# Designing a minibinder for peptidyl-prolyl cis-trans isomerase C

The target is peptidyl-prolyl cis-trans isomerase C from an unclassified Candidatus Sumerlaeota organism, one of a family of enzymes that speed rotation about the peptide bond preceding proline. Its binding site spans loops, strands and helices, mixing hydrophobic and charged side chains with exposed backbone.

Target sequence: MANEVHAFHILVPTEAKALELKSSIEKDGEKFARVAKRNSTCPSSAKGGELGWFSKGQMVPEFETAAFNGEVGKVLGPVKTQFGYHLILVDEVR

Starting binder, 94 residues: SALEKLRALIERIMEAVIKIKADKSLSFEQKAKAIRKLNEDNSKEVEKLLIEALKNGDLKAAKELREEMSDKYGGNFRGSPIDPMMNFIIRQYQ

Co-folded model of the target and the binder:
């Protein structure tokens, strides 16, 4: 069981936009970091969507569930939170 | 001012997260519970202070504060609910 994850995210206002971006990464080969820089509404967009390492308890439950239960290396989501729709990429666990 | 109170509150929350994560007497489950409670206990006050600062015309300074906290606290800030909540609220005033 992982105690921390290192993750990236993209936050957008609509599910339709999140699905479009997920498809561009999965089908068109766009890099997650580049898509985040161009589209995410969070300041982490300037860092390619990088959140860094975080533990359980830190993020809202919907995001935490997806990040900690999701497959490493796979684009997760869209995950709806009170803040919008997230795409999540976990690249390392510890 | 509301902005300075907001900065102080965010810093207190971030320092508390750091202390909880470093506390060797706590299990990972205990750390997660403590961090979630800390965020839940403070979320309304963070929101209130941000809205007050924005209503006072401090949009640019609120954006700068958010970037400053991201740089200072890294994943502890970006992996918290504070960052996306600030994003959501700030966008209402742009």
């Amino acid at each position: 069981m992982a105690n921390e994850v290192h993750a990236f995210h993209i936050l957008v206002p609509t599910e339709a936009k999140a699905l479009e971006l997920k498809s561009s990464i999965e089908k068109d080969g766009e890099k997650f970091a580049r898509v985040a820089k161009r589209n995410s509404t969070c300041p982490s967009s300037a860092k390619g969507g990088e959140l860094g390492w975080f533990s359980k308890g830190q993020m809202v439950p919907e995001f935490e569930t997806a990040a900690f239960n999701g497959e490493v290396g796979k684009v997760l989501g869209p995950v709806k939170t009170q803040f919008g729709y997230h795409l999540i990429l976990v690249d390392e666990v510890r | 001012s509301a902005l300075e109170k907001l900065r102080a509150l965010i810093e207190r929350i971030m320092e508390a997260v750091i202390k909880i994560k470093a506390d060797k007497s706590l299990s990972f489950e205990q750390k997660a519970k403590a961090i979630r409670k800390l965020n839940e206990d403070n979320s309304k006050e963070v929101e209130k202070l941000l809205i007050e600062a924005l209503k006072n015309g401090d949009l640019k300074a609120a954006k700068e504060l958010r970037e400053e906290m991201s740089d200072k606290y890294g994943g502890n800030f970006r992996g918290s609910p504070i960052d996306p909540m600030m994003n959501f609220i700030i966008r209402q005033y742009q």

All structures and effects on binding here come from computational prediction, not measurement. Each candidate is compared with the parent sequence, the best design so far.

## Helices 1, 2 and 4 of the binder

With phenylalanine in place of Asp83, in helix 4, the first candidate is about level by the score. The aspartate rests against target Pro43, whereas the ring only grazes target Gly57. The binder also docks differently, so this is more than a local comparison of side chains.

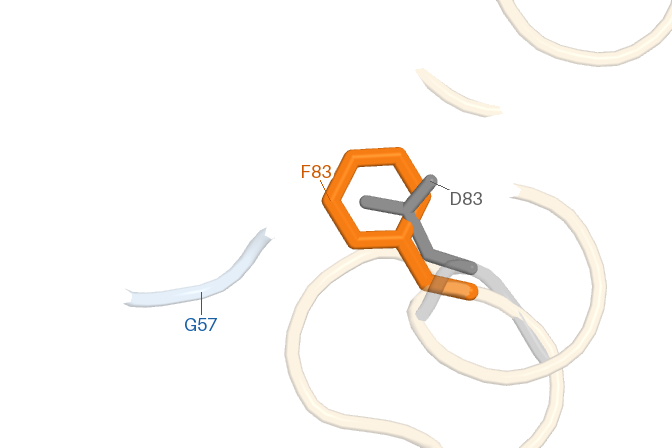
Phenylalanine (orange) in place of Asp83 (gray), with target Gly57 (blue) and the old binder laid onto the new pose. These views use one predicted model apiece and draw its polar contacts as dashes; the text follows the consensus of the predictions, so the two can differ.

Tyrosine in place of Phe28, in helix 2, leaves predicted binding essentially unchanged. Both rings lie against target Asn3, and the added hydroxyl finds no steady hydrogen-bond partner on the target.

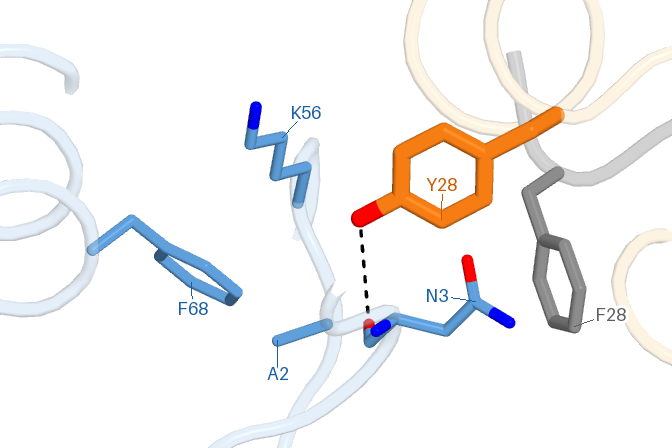
Tyrosine in place of Phe28, near target Asn3, Lys56 and Phe68.

Glutamate in place of Arg91, in helix 4, gives a comparable predicted binder. The arginine's contact with target Thr41 disappears and the charge reverses, which suggests that neither matters much here.

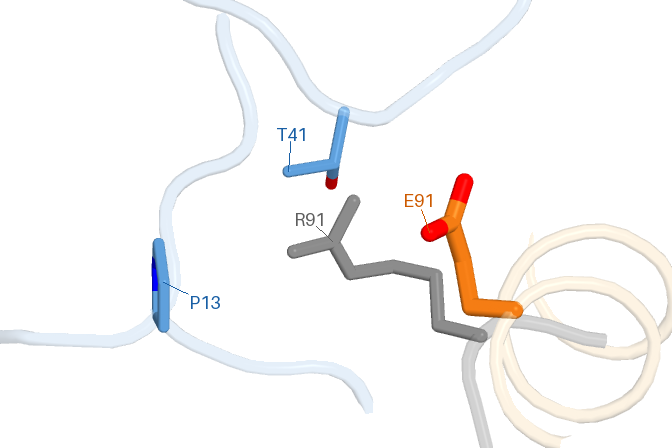
Glutamate in place of Arg91, with target Pro13 and Thr41.

Alanine in place of Lys21, in helix 1, makes a poorer predicted binder. The lysine forms a salt bridge with target Glu4 and a hydrogen bond to target Gln58. A methyl group can do neither, which probably explains why the candidate has no reliable docking arrangement.

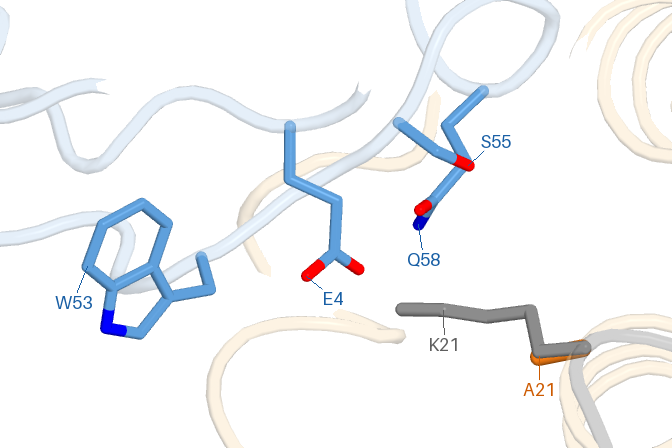
Alanine in place of Lys21, overlaid on the earlier pose, with target Glu4, Trp53 and Gln58.

With glutamate in place of Asp83, the modelled interaction holds about steady. The longer acid only brushes target Pro43 and Ser44. Binder Asn87 trades target Thr41 for Pro43, and binder Pro81 leaves target Phe83. The starting design remains the parent sequence.

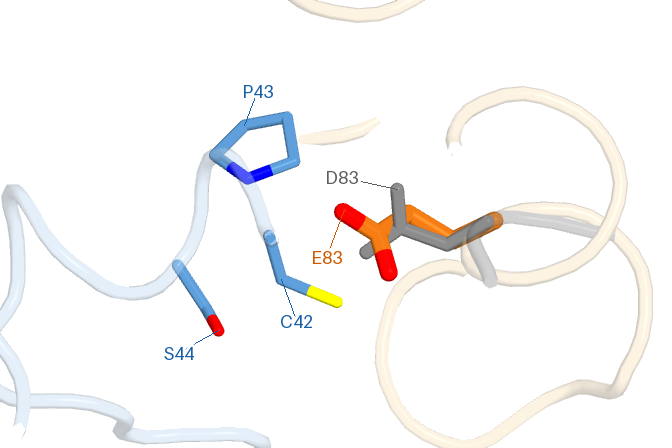
Glutamate in place of Asp83, beside target Cys42, Pro43 and Ser44.

Leucine in place of Phe28 is superior by the score and is carried forward. Like the ring, leucine sits against target Asn3. Among several shifts elsewhere, the backbone of binder Asn76 gains a hydrogen bond to target Gln58, and binder Arg78 gains one to the backbone of target Leu51. The smaller side chain may let the binder settle differently, but similar bonds appear with tyrosine to no benefit, so the contacts do not fully explain the gain.

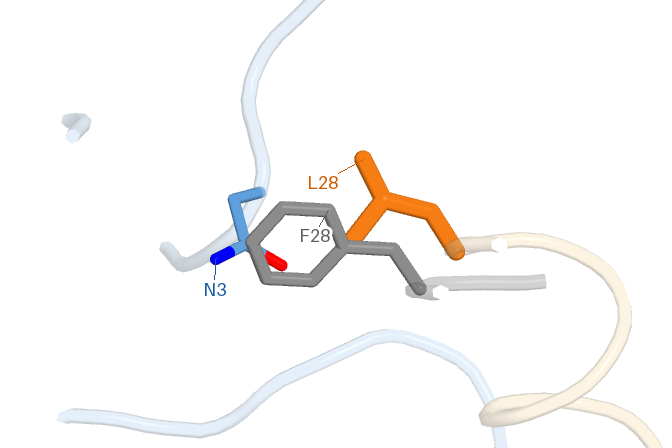
Leucine in place of Phe28, beside target Asn3.

## The binder's loop and helix 2

Threonine in place of Ser80, in the loop before helix 4, makes no real difference by the score. Serine skims target Gln58 and Met59, while threonine, with its extra methyl group, fits against them more closely. Binder Arg78 loses its hydrogen bonds to the target backbone, perhaps offsetting that packing.

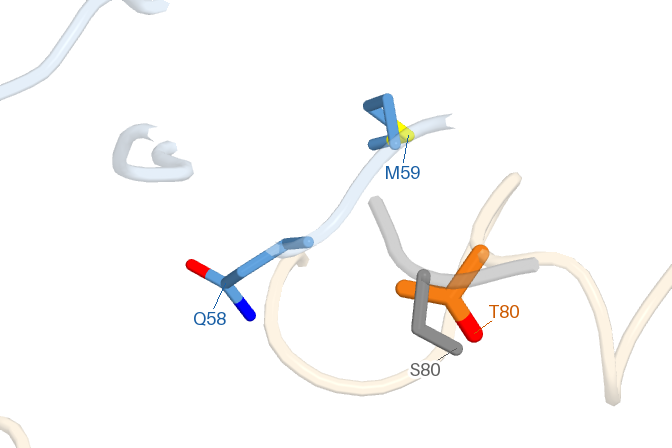
Threonine in place of Ser80, with target Gln58 and Met59.

The candidate with asparagine in place of Leu28 is expected to bind about as well as the parent sequence. Its amide keeps the contact with target Asn3 and adds a hydrogen bond. Such bonds can be worth little when they merely replace bonds to water. Leucine stays.

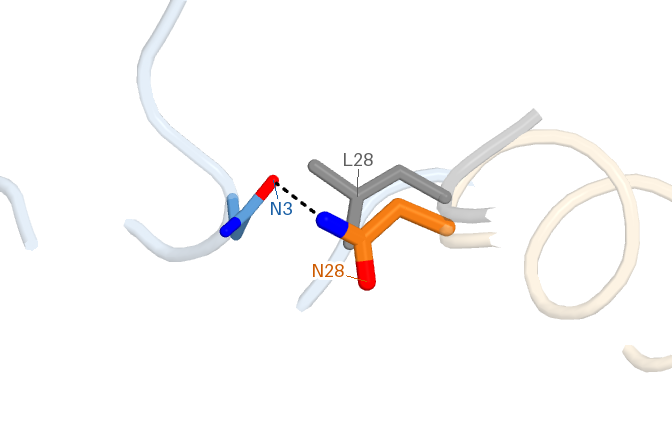
Asparagine in place of Leu28, beside target Asn3.

With tryptophan in place of Arg78, in the loop, the modelled interaction gets far weaker. Arginine lies along target Leu51 and hydrogen-bonds to the backbone of target Glu50 and Leu51. A bulky, rigid indole probably cannot reproduce that flexible reach, and the candidate cannot be placed with confidence.

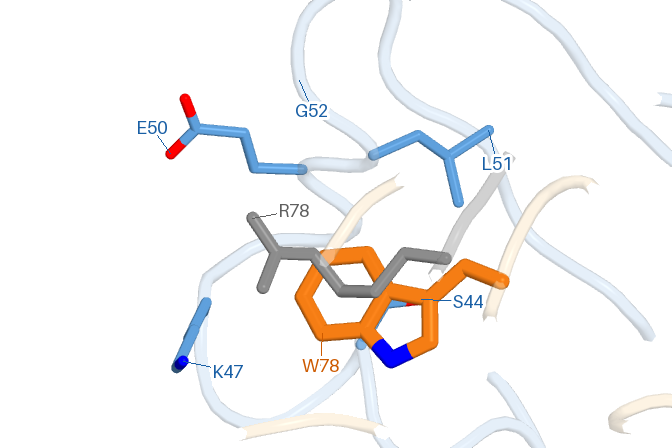
Tryptophan in place of Arg78, near target Lys47, Glu50 and Leu51.

Proline in place of Arg36, in helix 2, is inferior by the score. The arginine covers target Gly57, hydrogen-bonds to the backbone of target Met59 and forms a salt bridge with target Glu64. Proline lacks those polar groups and tends to disrupt helices. Either effect could explain why no dependable pose emerges.

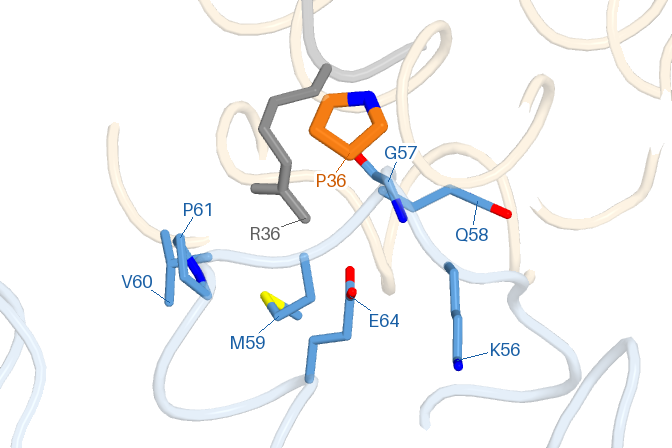
Proline in place of Arg36, overlaid on the earlier pose, with target Gly57, Met59 and Glu64.

## Around the junction of the loop and helix 4

The next candidate combines asparagine in place of Leu28, threonine in place of Ser80 and histidine in place of Pro84. It is a far better predicted binder and becomes the parent sequence. Binder Asn28 only lightly touches target Asn3, as binder Thr80 does target Gln58 and Met59. In helix 4, histidine lies against target Phe83, just as proline does.

Target Gln58 now hydrogen-bonds to the backbone of binder Gly75 and the side chain of binder Asn76, while some other bonds from the loop disappear. The edits at 28 and 80 are each neutral alone, which points toward histidine, although the three may act together.

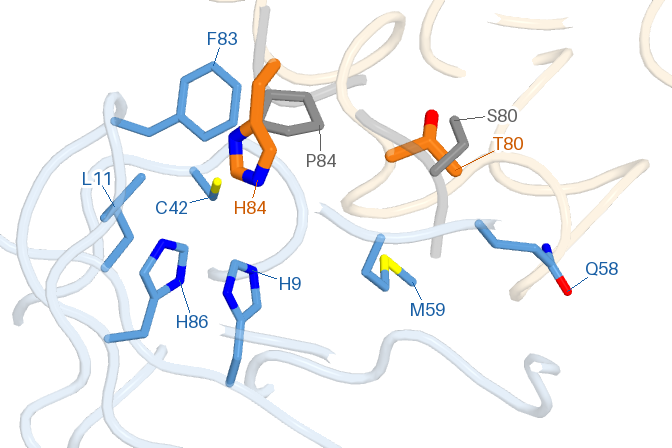
Histidine in place of Pro84 and threonine in place of Ser80, with target residues including Gln58, Met59 and Phe83.

Glycine in place of Arg78 is expected to give a much weaker binder. In this parent sequence the arginine rests on target Leu51, and without it the docking becomes uncertain. Glycine removes that packing and may loosen the loop. Since tryptophan also fares badly, bulk alone seems insufficient here.

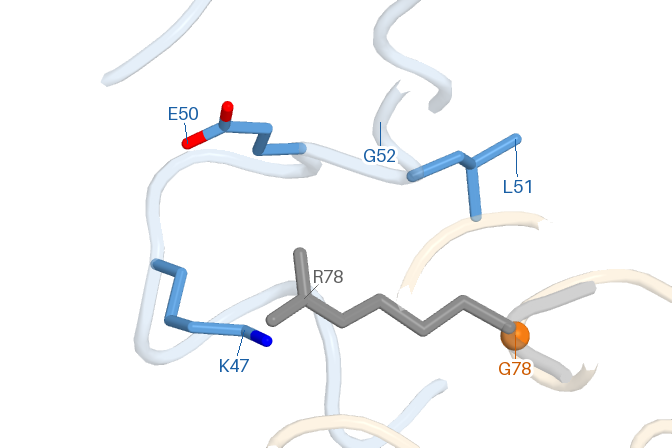
Glycine in place of Arg78, near target Lys47, Glu50 and Leu51.

Alanine in place of His84 is far inferior by the score. Both residues touch target Phe83, so the contacts alone do not account for the drop. Histidine's larger, polar ring plausibly fills this part of the site better than a methyl group. This edit isolates position 84 and supports its importance, though it compares histidine with alanine and not with proline.

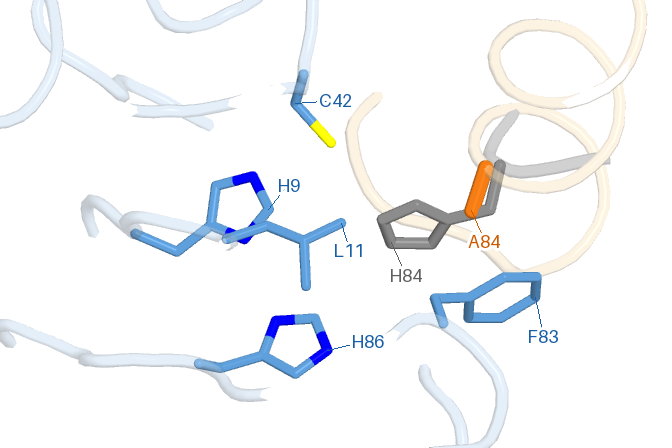
Alanine in place of His84, among target His9, Leu11, Cys42, Phe83 and His86.

Tyrosine in place of Thr80 yields a much poorer predicted binder. Threonine makes only glancing contact with target Gln58 and Met59, and the tyrosine candidate finds no convincing pose. Because both serine and threonine are tolerated, the likely problem is too little room for a ring.

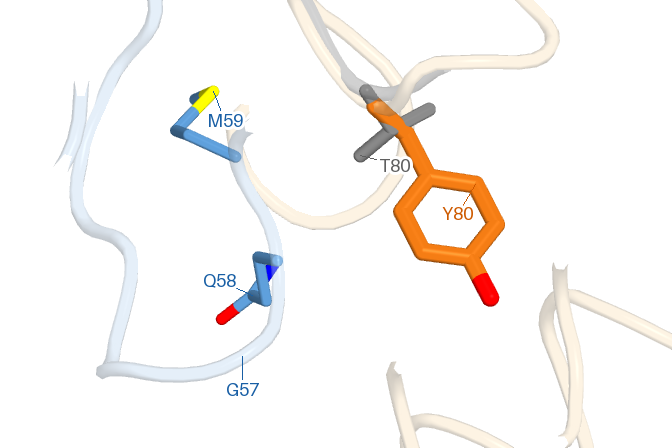
Tyrosine in place of Thr80, with target Gly57, Gln58 and Met59.

## Helix 1 and the helix 4 edge

With lysine in place of binder Glu4, in helix 1, the modelled interaction gets stronger, and the edit is kept. Neither residue has a steady contact with the target, so the contacts offer no explanation. An effect on overall charge or on the binder's own fold is possible.

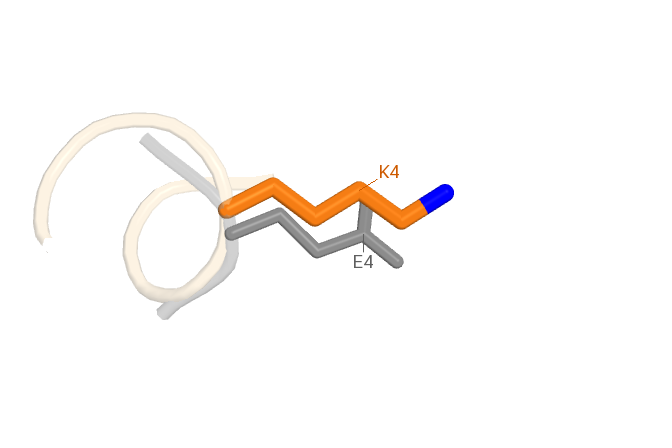
Lysine in place of binder Glu4, with no target residue close enough to be drawn.

Glutamate in place of Asp83, tried on this parent sequence, is superior by the score and is retained. Here the aspartate has no lasting target contact, while the longer glutamate just reaches target Pro43. The hydrogen bond from binder Gly75 to target Gln58 is lost. These changes hardly explain the gain, but the same edit is neutral in the starting design, so its value appears to depend on the surrounding sequence.

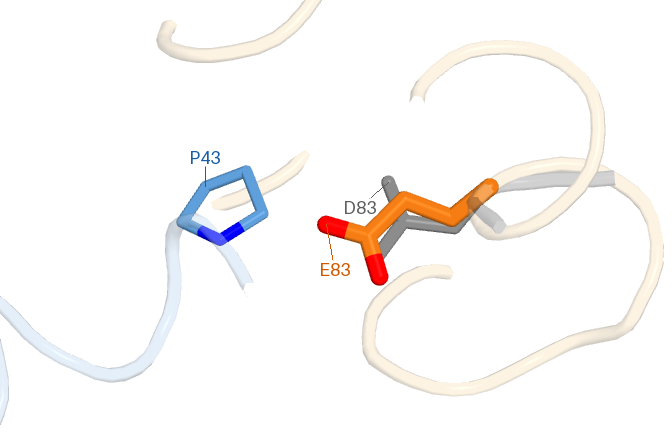
Glutamate in place of Asp83, beside target Pro43.

## The whole interface

This last candidate is the best overall and a far better predicted binder than the start. Its retained edits give it Lys4, Asn28, Thr80, Glu83 and His84.

Final binder: SALKKLRALIERIMEAVIKIKADKSLSNEQKAKAIRKLNEDNSKEVEKLLIEALKNGDLKAAKELREEMSDKYGGNFRGTPIEHMMNFIIRQYQ

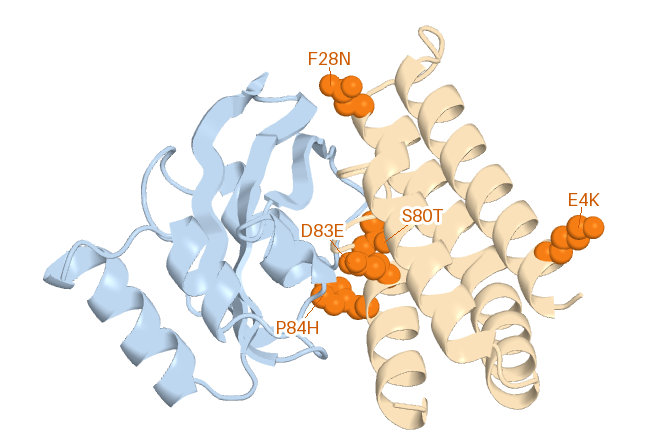
The final complex, with the target pale blue, the binder pale orange and side chains that differ from the start as orange spheres.

The predictions favor long, basic side chains at three binder positions. Lys21 pairs with target Glu4 and Gln58, Arg36 reaches target Glu64 and the Met59 backbone, and Arg78 lies along target Leu51 while bonding to the Glu50 backbone. The evidence at 36 is less direct, because proline may also damage the helix. They also favor histidine at binder position 84, against target Phe83, and a small residue at binder position 80.

Other contacts in the final model remain untested by edits. Binder Ala32 and Ile35 cover the target loop from Lys56 to Gln58, and binder Glu67 and Asp71 form salt bridges with target Lys47.

Binder position 28 accepts varied side chains, with leucine preferred to phenylalanine and asparagine about equal to leucine, and position 91 tolerates charge reversal. Lys4 and Glu83 help the binder in the later sequence context. The predictions argue against trimming binder Lys21 or His84 to alanine, putting proline at 36, crowding 80 with a large ring, or exchanging Arg78 for glycine or tryptophan.